# Editing a minibinder against a staphylococcal hydrolase

The target is a haloacid dehalogenase-like hydrolase from Staphylococcus aureus, or possibly one domain of it.

Target sequence: MNVFLKLIGLEGVKEALIDLKAKGYQLGIVTSDTKKGVEQFLAHTNATSLFDLIISTEADAYEKPNPKVLSPLFEQYNVDPQKVAIVGDTANDMKTASNANLGMAIGVLTGIATKEELHEADIILNSAADILEALI

The starting design is a 66-residue minibinder: QIIVENDDPYDIVIDDDEDTVEYYRRDADDDPDAPPTGSFFYKGGDREEILREAREQIEKVRRFFQ

The site includes the target's strand at I123 to L125, a helix carrying K115 and E116, and a neighboring surface that runs from A85 and M104 to L135. The binder meets it mainly with its fourth strand and its helix.

All structures and outcomes here come from computer prediction, and none has been measured in the lab. Each mutant is made from the best design so far, called the parent, and compared with it. Edits are always in the binder.

## 1. F65Q

Problem: What happens when F65Q puts a polar amide near the end of the binder's helix?

Solution: The predicted effect is negative, and the parent stays. F65 rests against the target's Y25, M104, I106 and L135, while the mutant cannot be docked with confidence. Glutamine is probably a poor substitute for a ring on this greasy surface.

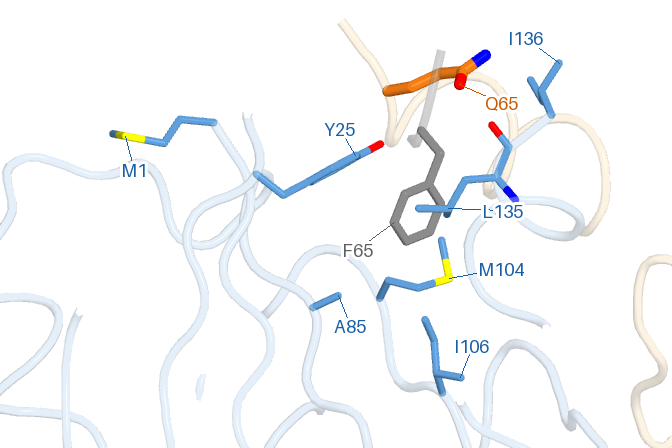
F65Q near the target's Y25, M104, I106 and L135, with the old side chain gray, the new one orange and target residues blue. Here and below, any dashes link polar atoms that lie close in one sampled model; a bond that most other predictions lack is treated as absent in the text.

## 2. F64K

Problem: How does F64K, a positive charge one position earlier, fare?

Solution: It underperforms in silico and is dropped. F64 covers the target's K83, V84, A85, G103 and M104. Lysine keeps only M104 and adds a hydrogen bond to the target's Q82. Elsewhere, the binder gains three hydrogen bonds but loses its K60 salt bridge to the target's D122. The new polar contacts apparently cannot make up for the lost packing.

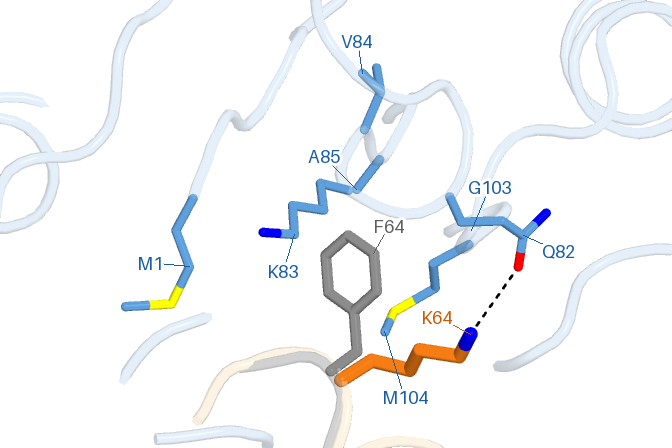
F64K beside the target's Q82, K83, V84, A85, G103 and M104.

## 3. S39Q+K60R

Problem: What comes of S39Q+K60R, which enlarges side chains in the fourth strand and the helix?

Solution: The pair is computed to be favorable and becomes the parent. Like serine, Q39 hydrogen-bonds to the target's K115 and pairs backbones with I124, but its longer side chain also leans on both. R60 keeps the salt bridge to the target's D122 and reaches the G103 backbone. Meanwhile, the binder's E18 replaces E22 as the partner of K115. This mutant alone cannot tell us which edit helps.

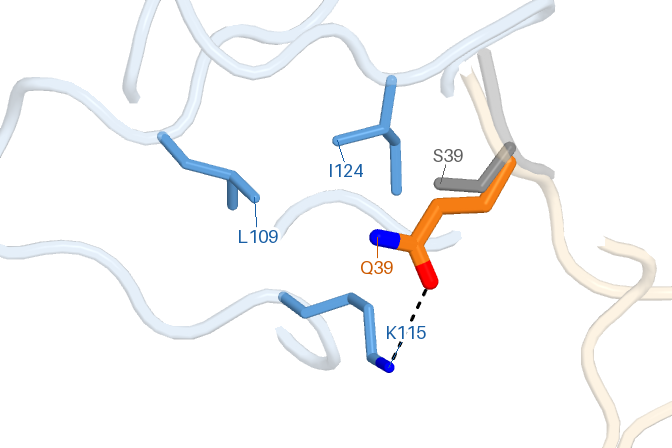
S39Q with the target's L109, K115 and I124.

## 4. T20D

Problem: What does T20D do by adding an acid to the third strand?

Solution: By the model, the mutant is far less likely to bind, so it is discarded. T20 only grazes the target's K115, and with aspartate no reliable complex emerges. The contacts do not explain this, since an acid near lysine looks attractive. One possibility is that aspartate, a poor strand former, unsettles the binder's sheet.

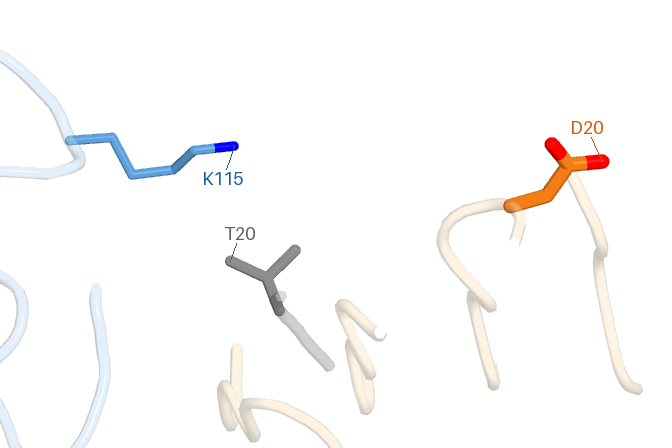
T20D near the target's K115, with the mutant overlaid on the parent's pose.

## 5. D33N

Problem: What follows when D33N removes a charge from a loop?

Solution: The edit is predicted to be harmless but no real help, and the parent stays. Neither side chain makes lasting contact with the target, which probably explains the indifference.

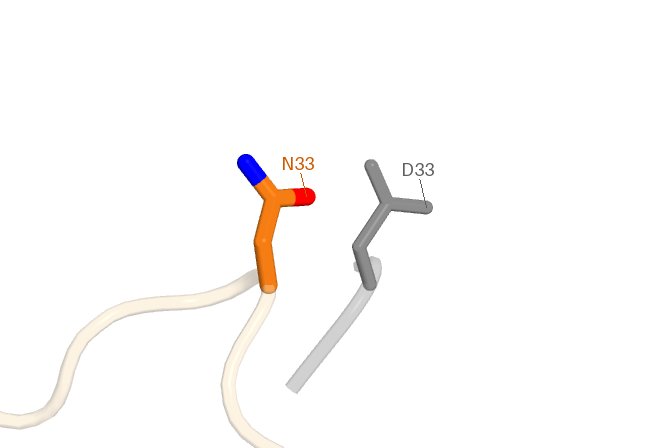
D33N, with no target residue close enough to draw.

## 6. F41I+F64W

Problem: How does F41I+F64W fare, shrinking a strand phenylalanine and enlarging a helix one?

Solution: The predicted effect is negative, and neither edit is kept. F41 lies against the target's K115, E116, H119 and I124, whereas isoleucine reaches only K115 and H119. W64 covers much the same patch as F64, trading contact with the target's N2 for a hydrogen bond to the Q82 backbone. Either edit could be responsible.

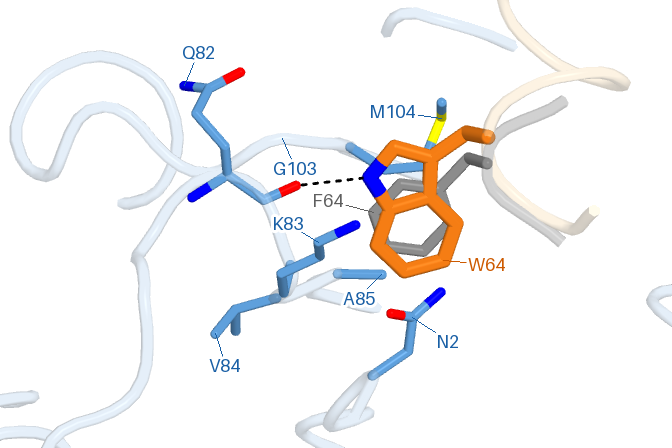
F64W among the target's N2, Q82, K83, V84, A85, G103 and M104.

## 7. G38A+F40Y

Problem: What is the effect of G38A+F40Y, which adds a methyl and a hydroxyl to the fourth strand?

Solution: This mutant outperforms the parent in silico and replaces it. G38 hardly meets the target, but A38 nestles against its I123, and Y40 touches I123 just as F40 does. The binder's Y23 also settles onto I123, while its Y10 and R62 hydrogen-bond to the target's backbone at A134 and L135. Snugger packing around I123 is a plausible cause, though neither edit is tested alone.

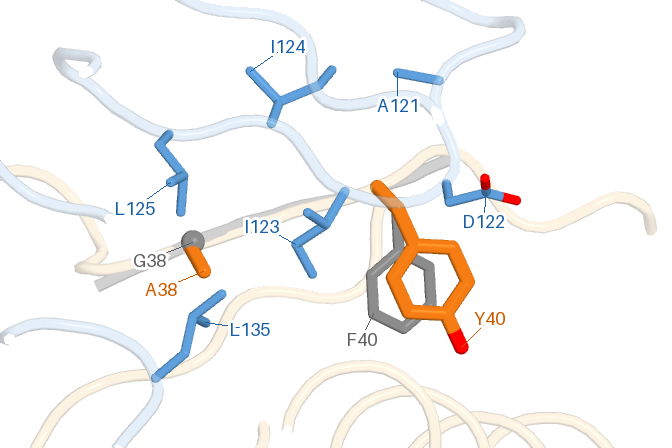
G38A+F40Y near the target's D122, I123, I124, L125 and L135.

## 8. F41E+R63L

Problem: What happens with F41E+R63L, an acid in the fourth strand and a leucine in the helix?

Solution: The pair is computed to be strongly unfavorable and is dropped. No trustworthy pose is found. R63 only brushes the target's M1, so suspicion falls on F41E, which removes a well-packed ring and puts a negative charge near the target's E116. The two effects are not separated, however.

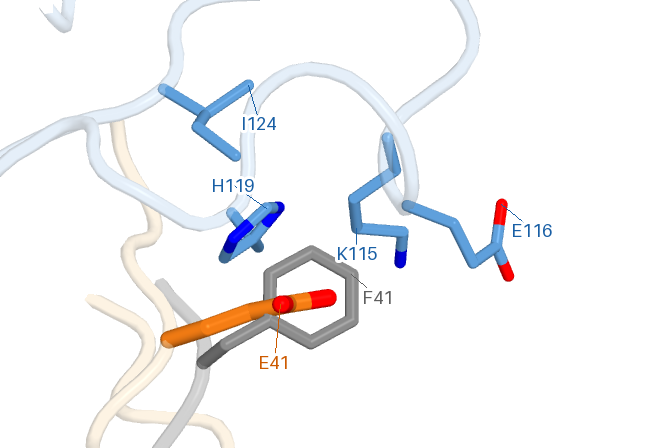
F41E facing the target's K115, E116, H119 and I124.

## 9. Q39D

Problem: How does Q39D, a shorter and acidic side chain in the fourth strand, compare?

Solution: It is predicted to be very harmful, so Q39 stays. The parent pairs backbones with the target's I124 here and hydrogen-bonds to K115, but the mutant has no dependable placement. Shortness alone is an unlikely cause, since serine makes both bonds. A charge in this close-fitting spot, or aspartate's dislike of strands, may disrupt the pairing.

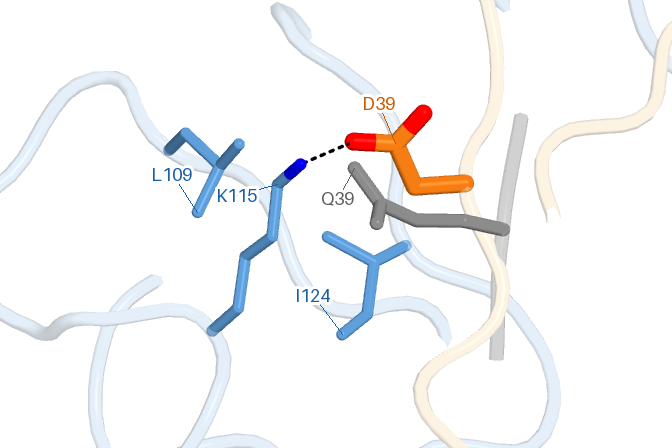
Q39D alongside the target's L109, K115 and I124.

## 10. Y10V+F41I

Problem: What results from Y10V+F41I, which swaps rings for branched side chains in the second and fourth strands?

Solution: The predicted effect is roughly neutral, and the parent stays. V10 gives up tyrosine's hydrogen bond to the target's A134 backbone and touches L135 instead. I41 again reaches only the target's K115 and H119, while the binder's R25 gains a salt bridge to the target's E133. Isoleucine seems tolerable at 41, though the other changes may be offsetting a cost.

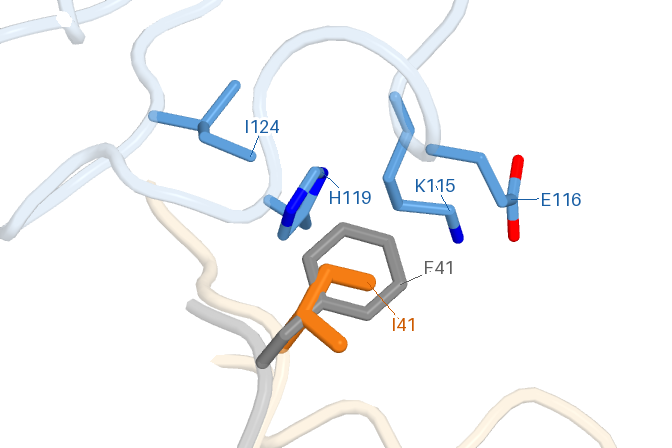
F41I with the target's K115, E116, H119 and I124.

## 11. F41H+F65N

Problem: What does F41H+F65N do, with polar replacements in both strand and helix?

Solution: The mutant underperforms badly in silico and is set aside. Its position on the target is uncertain. In this parent, F41 sits by the target's H119, and F65 contacts the target's V3, Y25, I106, I131 and I136. Making both sites more polar probably removes too much hydrophobic contact, but the blame cannot be divided.

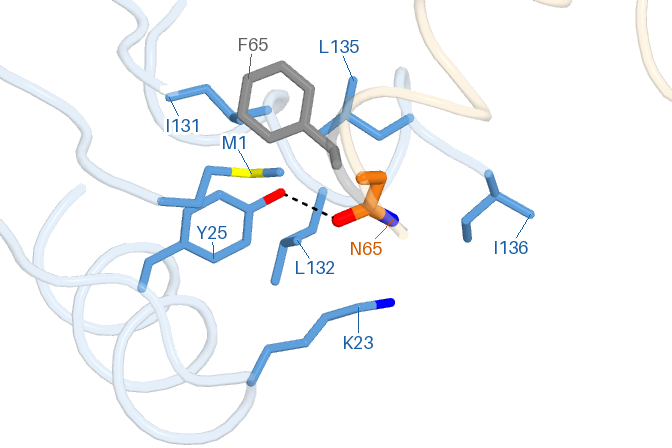
F65N near the target's Y25, I131, L135 and I136.

## 12. F64N

Problem: How does the helix respond to a small amide, F64N?

Solution: Binding is much less likely, by the model, and F64 is retained. Its ring spreads over the target's M1, K83, V84, A85, G103 and M104, whereas asparagine yields no convincing complex. Together with F64K, this suggests that the patch needs a broad nonpolar face.

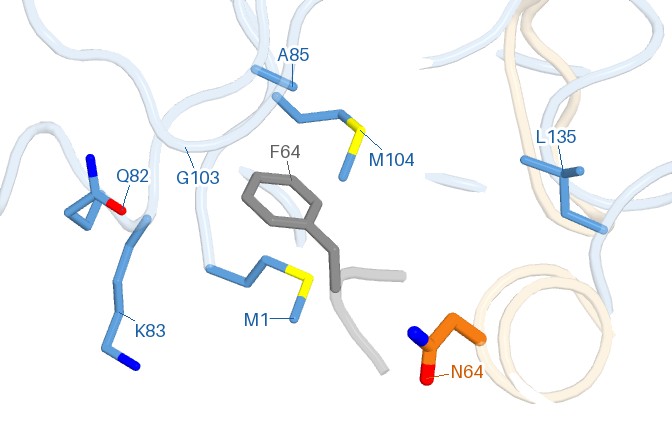
F64N near the target's K83, A85, G103 and M104, with the mutant overlaid on the parent's pose.

## 13. Y23M+F41Q

Problem: What comes of Y23M+F41Q, which puts flexible side chains in the third and fourth strands?

Solution: The predicted effect is strongly negative, and the parent stays. The binder's Y23 rests on the target's I123, but methionine finds no stable contact. Q41 keeps only the target's H119, and the binder's Q39 stops leaning on K115. Thinner packing on both sides of the strand pairing probably contributes, though neither edit is isolated.

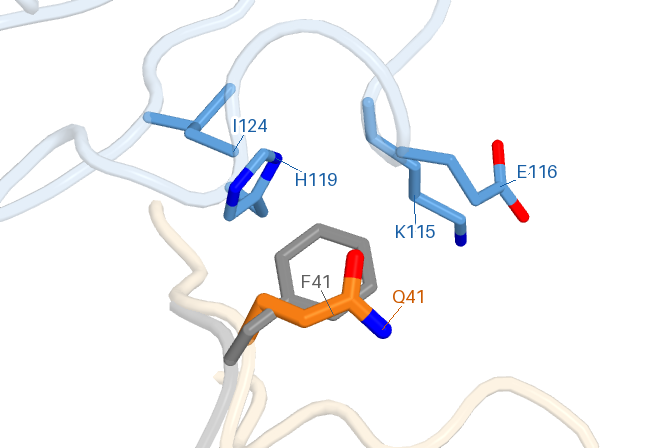
F41Q beside the target's K115, E116, H119 and I124.

## 14. R60K

Problem: What happens when R60K restores the helix's original lysine?

Solution: The edit is predicted to be helpful, giving a new parent. K60 keeps the salt bridge to the target's D122 but loses arginine's hydrogen bond to G103, and the binder's R62 loses its bond to the target's L135. These contacts do not explain the gain. The result does suggest that S39Q was the useful half of mutant 3.

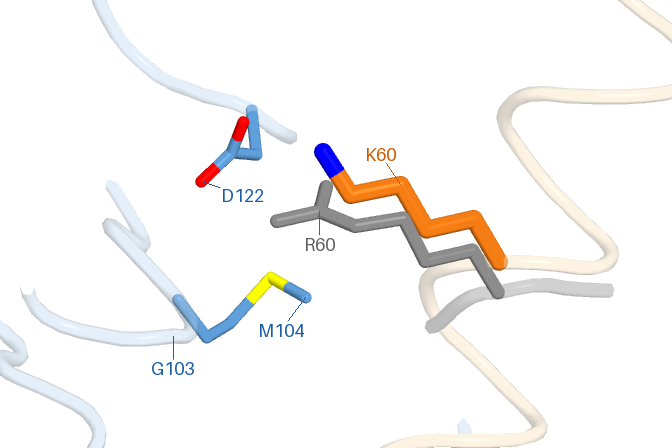
R60K with the target's G103, M104 and D122.

## 15. A38K

Problem: How does A38K, a long charged side chain in the fourth strand, fare?

Solution: It is computed to be highly unfavorable, so alanine stays. A38 fits against the target's I123, and the lysine mutant cannot be placed reliably. A space that accepts glycine or alanine probably has little room for a long chain or its charge.

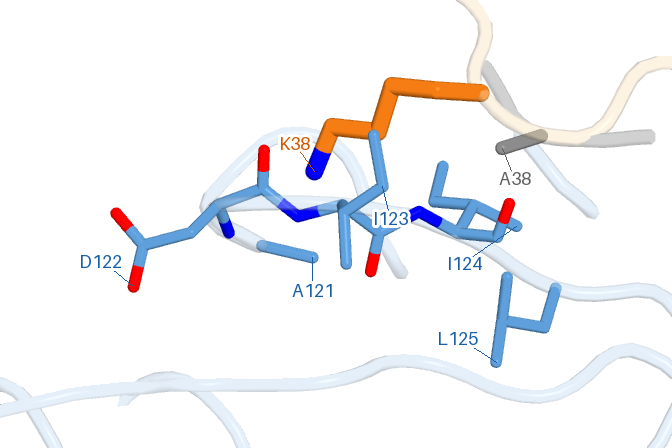
A38K near the target's D122, I123 and I124, with the mutant overlaid on the parent's pose.

## 16. V61T+F64K

Problem: What is the effect of V61T+F64K, two polar edits on one face of the helix?

Solution: The pair underperforms severely in silico and is dropped. No credible pose remains. V61 sits among the target's M104, I123 and L135, where threonine would put a hydroxyl into nonpolar surroundings. F64K removes the ring next to it and is already unfavorable alone in an earlier parent, so the share due to V61T is unknown.

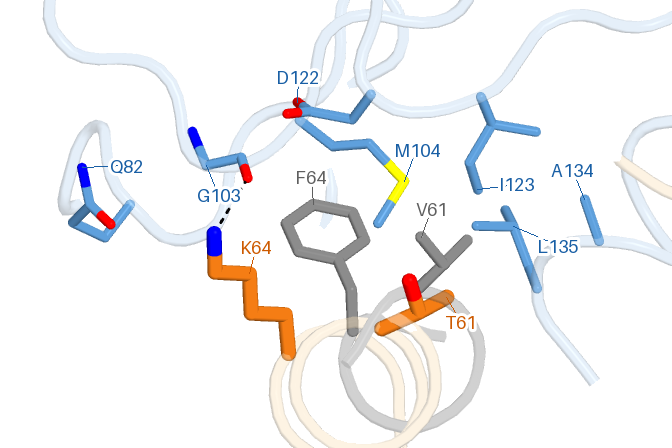
V61T+F64K near the target's G103, M104, I123 and L135.

## 17. D15N+D46T

Problem: What follows when D15N+D46T removes acids from the second strand and a loop?

Solution: The computed outcome is about unchanged, and the parent stays. Neither position holds a contact with the target before or after, so these charges probably matter little to the interface.

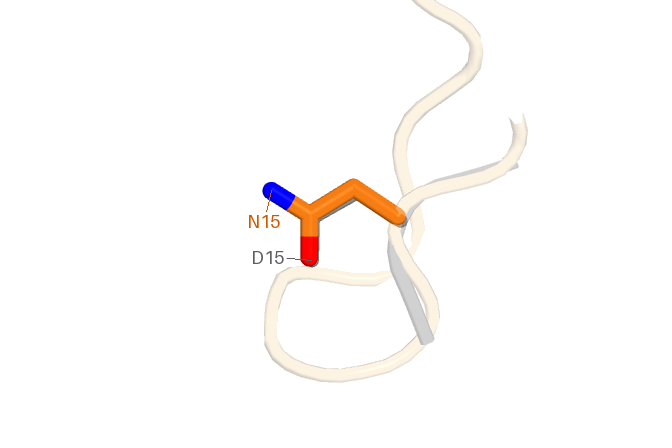
D15N, with no target residue within drawing range.

## What this target wants

The best design is mutant 14, which differs from the start by G38A+S39Q+F40Y. It far outperforms the start in silico, and its interface is predicted with confidence.

Final sequence: QIIVENDDPYDIVIDDDEDTVEYYRRDADDDPDAPPTAQYFYKGGDREEILREAREQIEKVRRFFQ

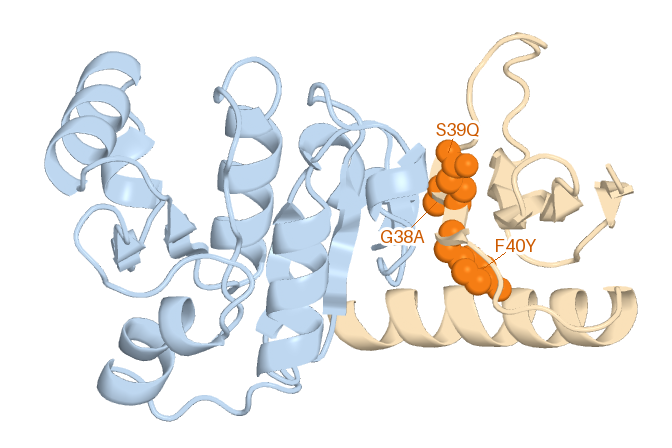
The final complex, with the target pale blue, the binder pale orange and side chains that differ from the start as orange spheres.

The predictions favor a binder strand paired with the target's backbone at I124. Along that strand, they prefer a small side chain at 38 against the target's I123 and a neutral glutamine at 39 reaching its K115. Position 41 suits a hydrophobic residue beside the target's H119: phenylalanine makes the fullest contact, and isoleucine is tolerated in one pairing. The binder's Y23 adds packing on I123.

On the binder's helix, the predictions favor phenylalanine at 64, over the target's A85 and M104, and at 65, against its Y25, I106 and L135. Nonpolar V61 sits alongside them, and lysine is preferred to arginine at 60 for the salt bridge to the target's D122.

The edits to avoid, by the model, are polar replacements at 64 or 65, lysine at 38, and aspartate at 20 or 39, despite the target's nearby K115. Polar residues at 41 and 61 are also suspect, although they appear only in combination with other edits. Removing the acids at 15, 33 and 46, away from the interface, makes little predicted difference.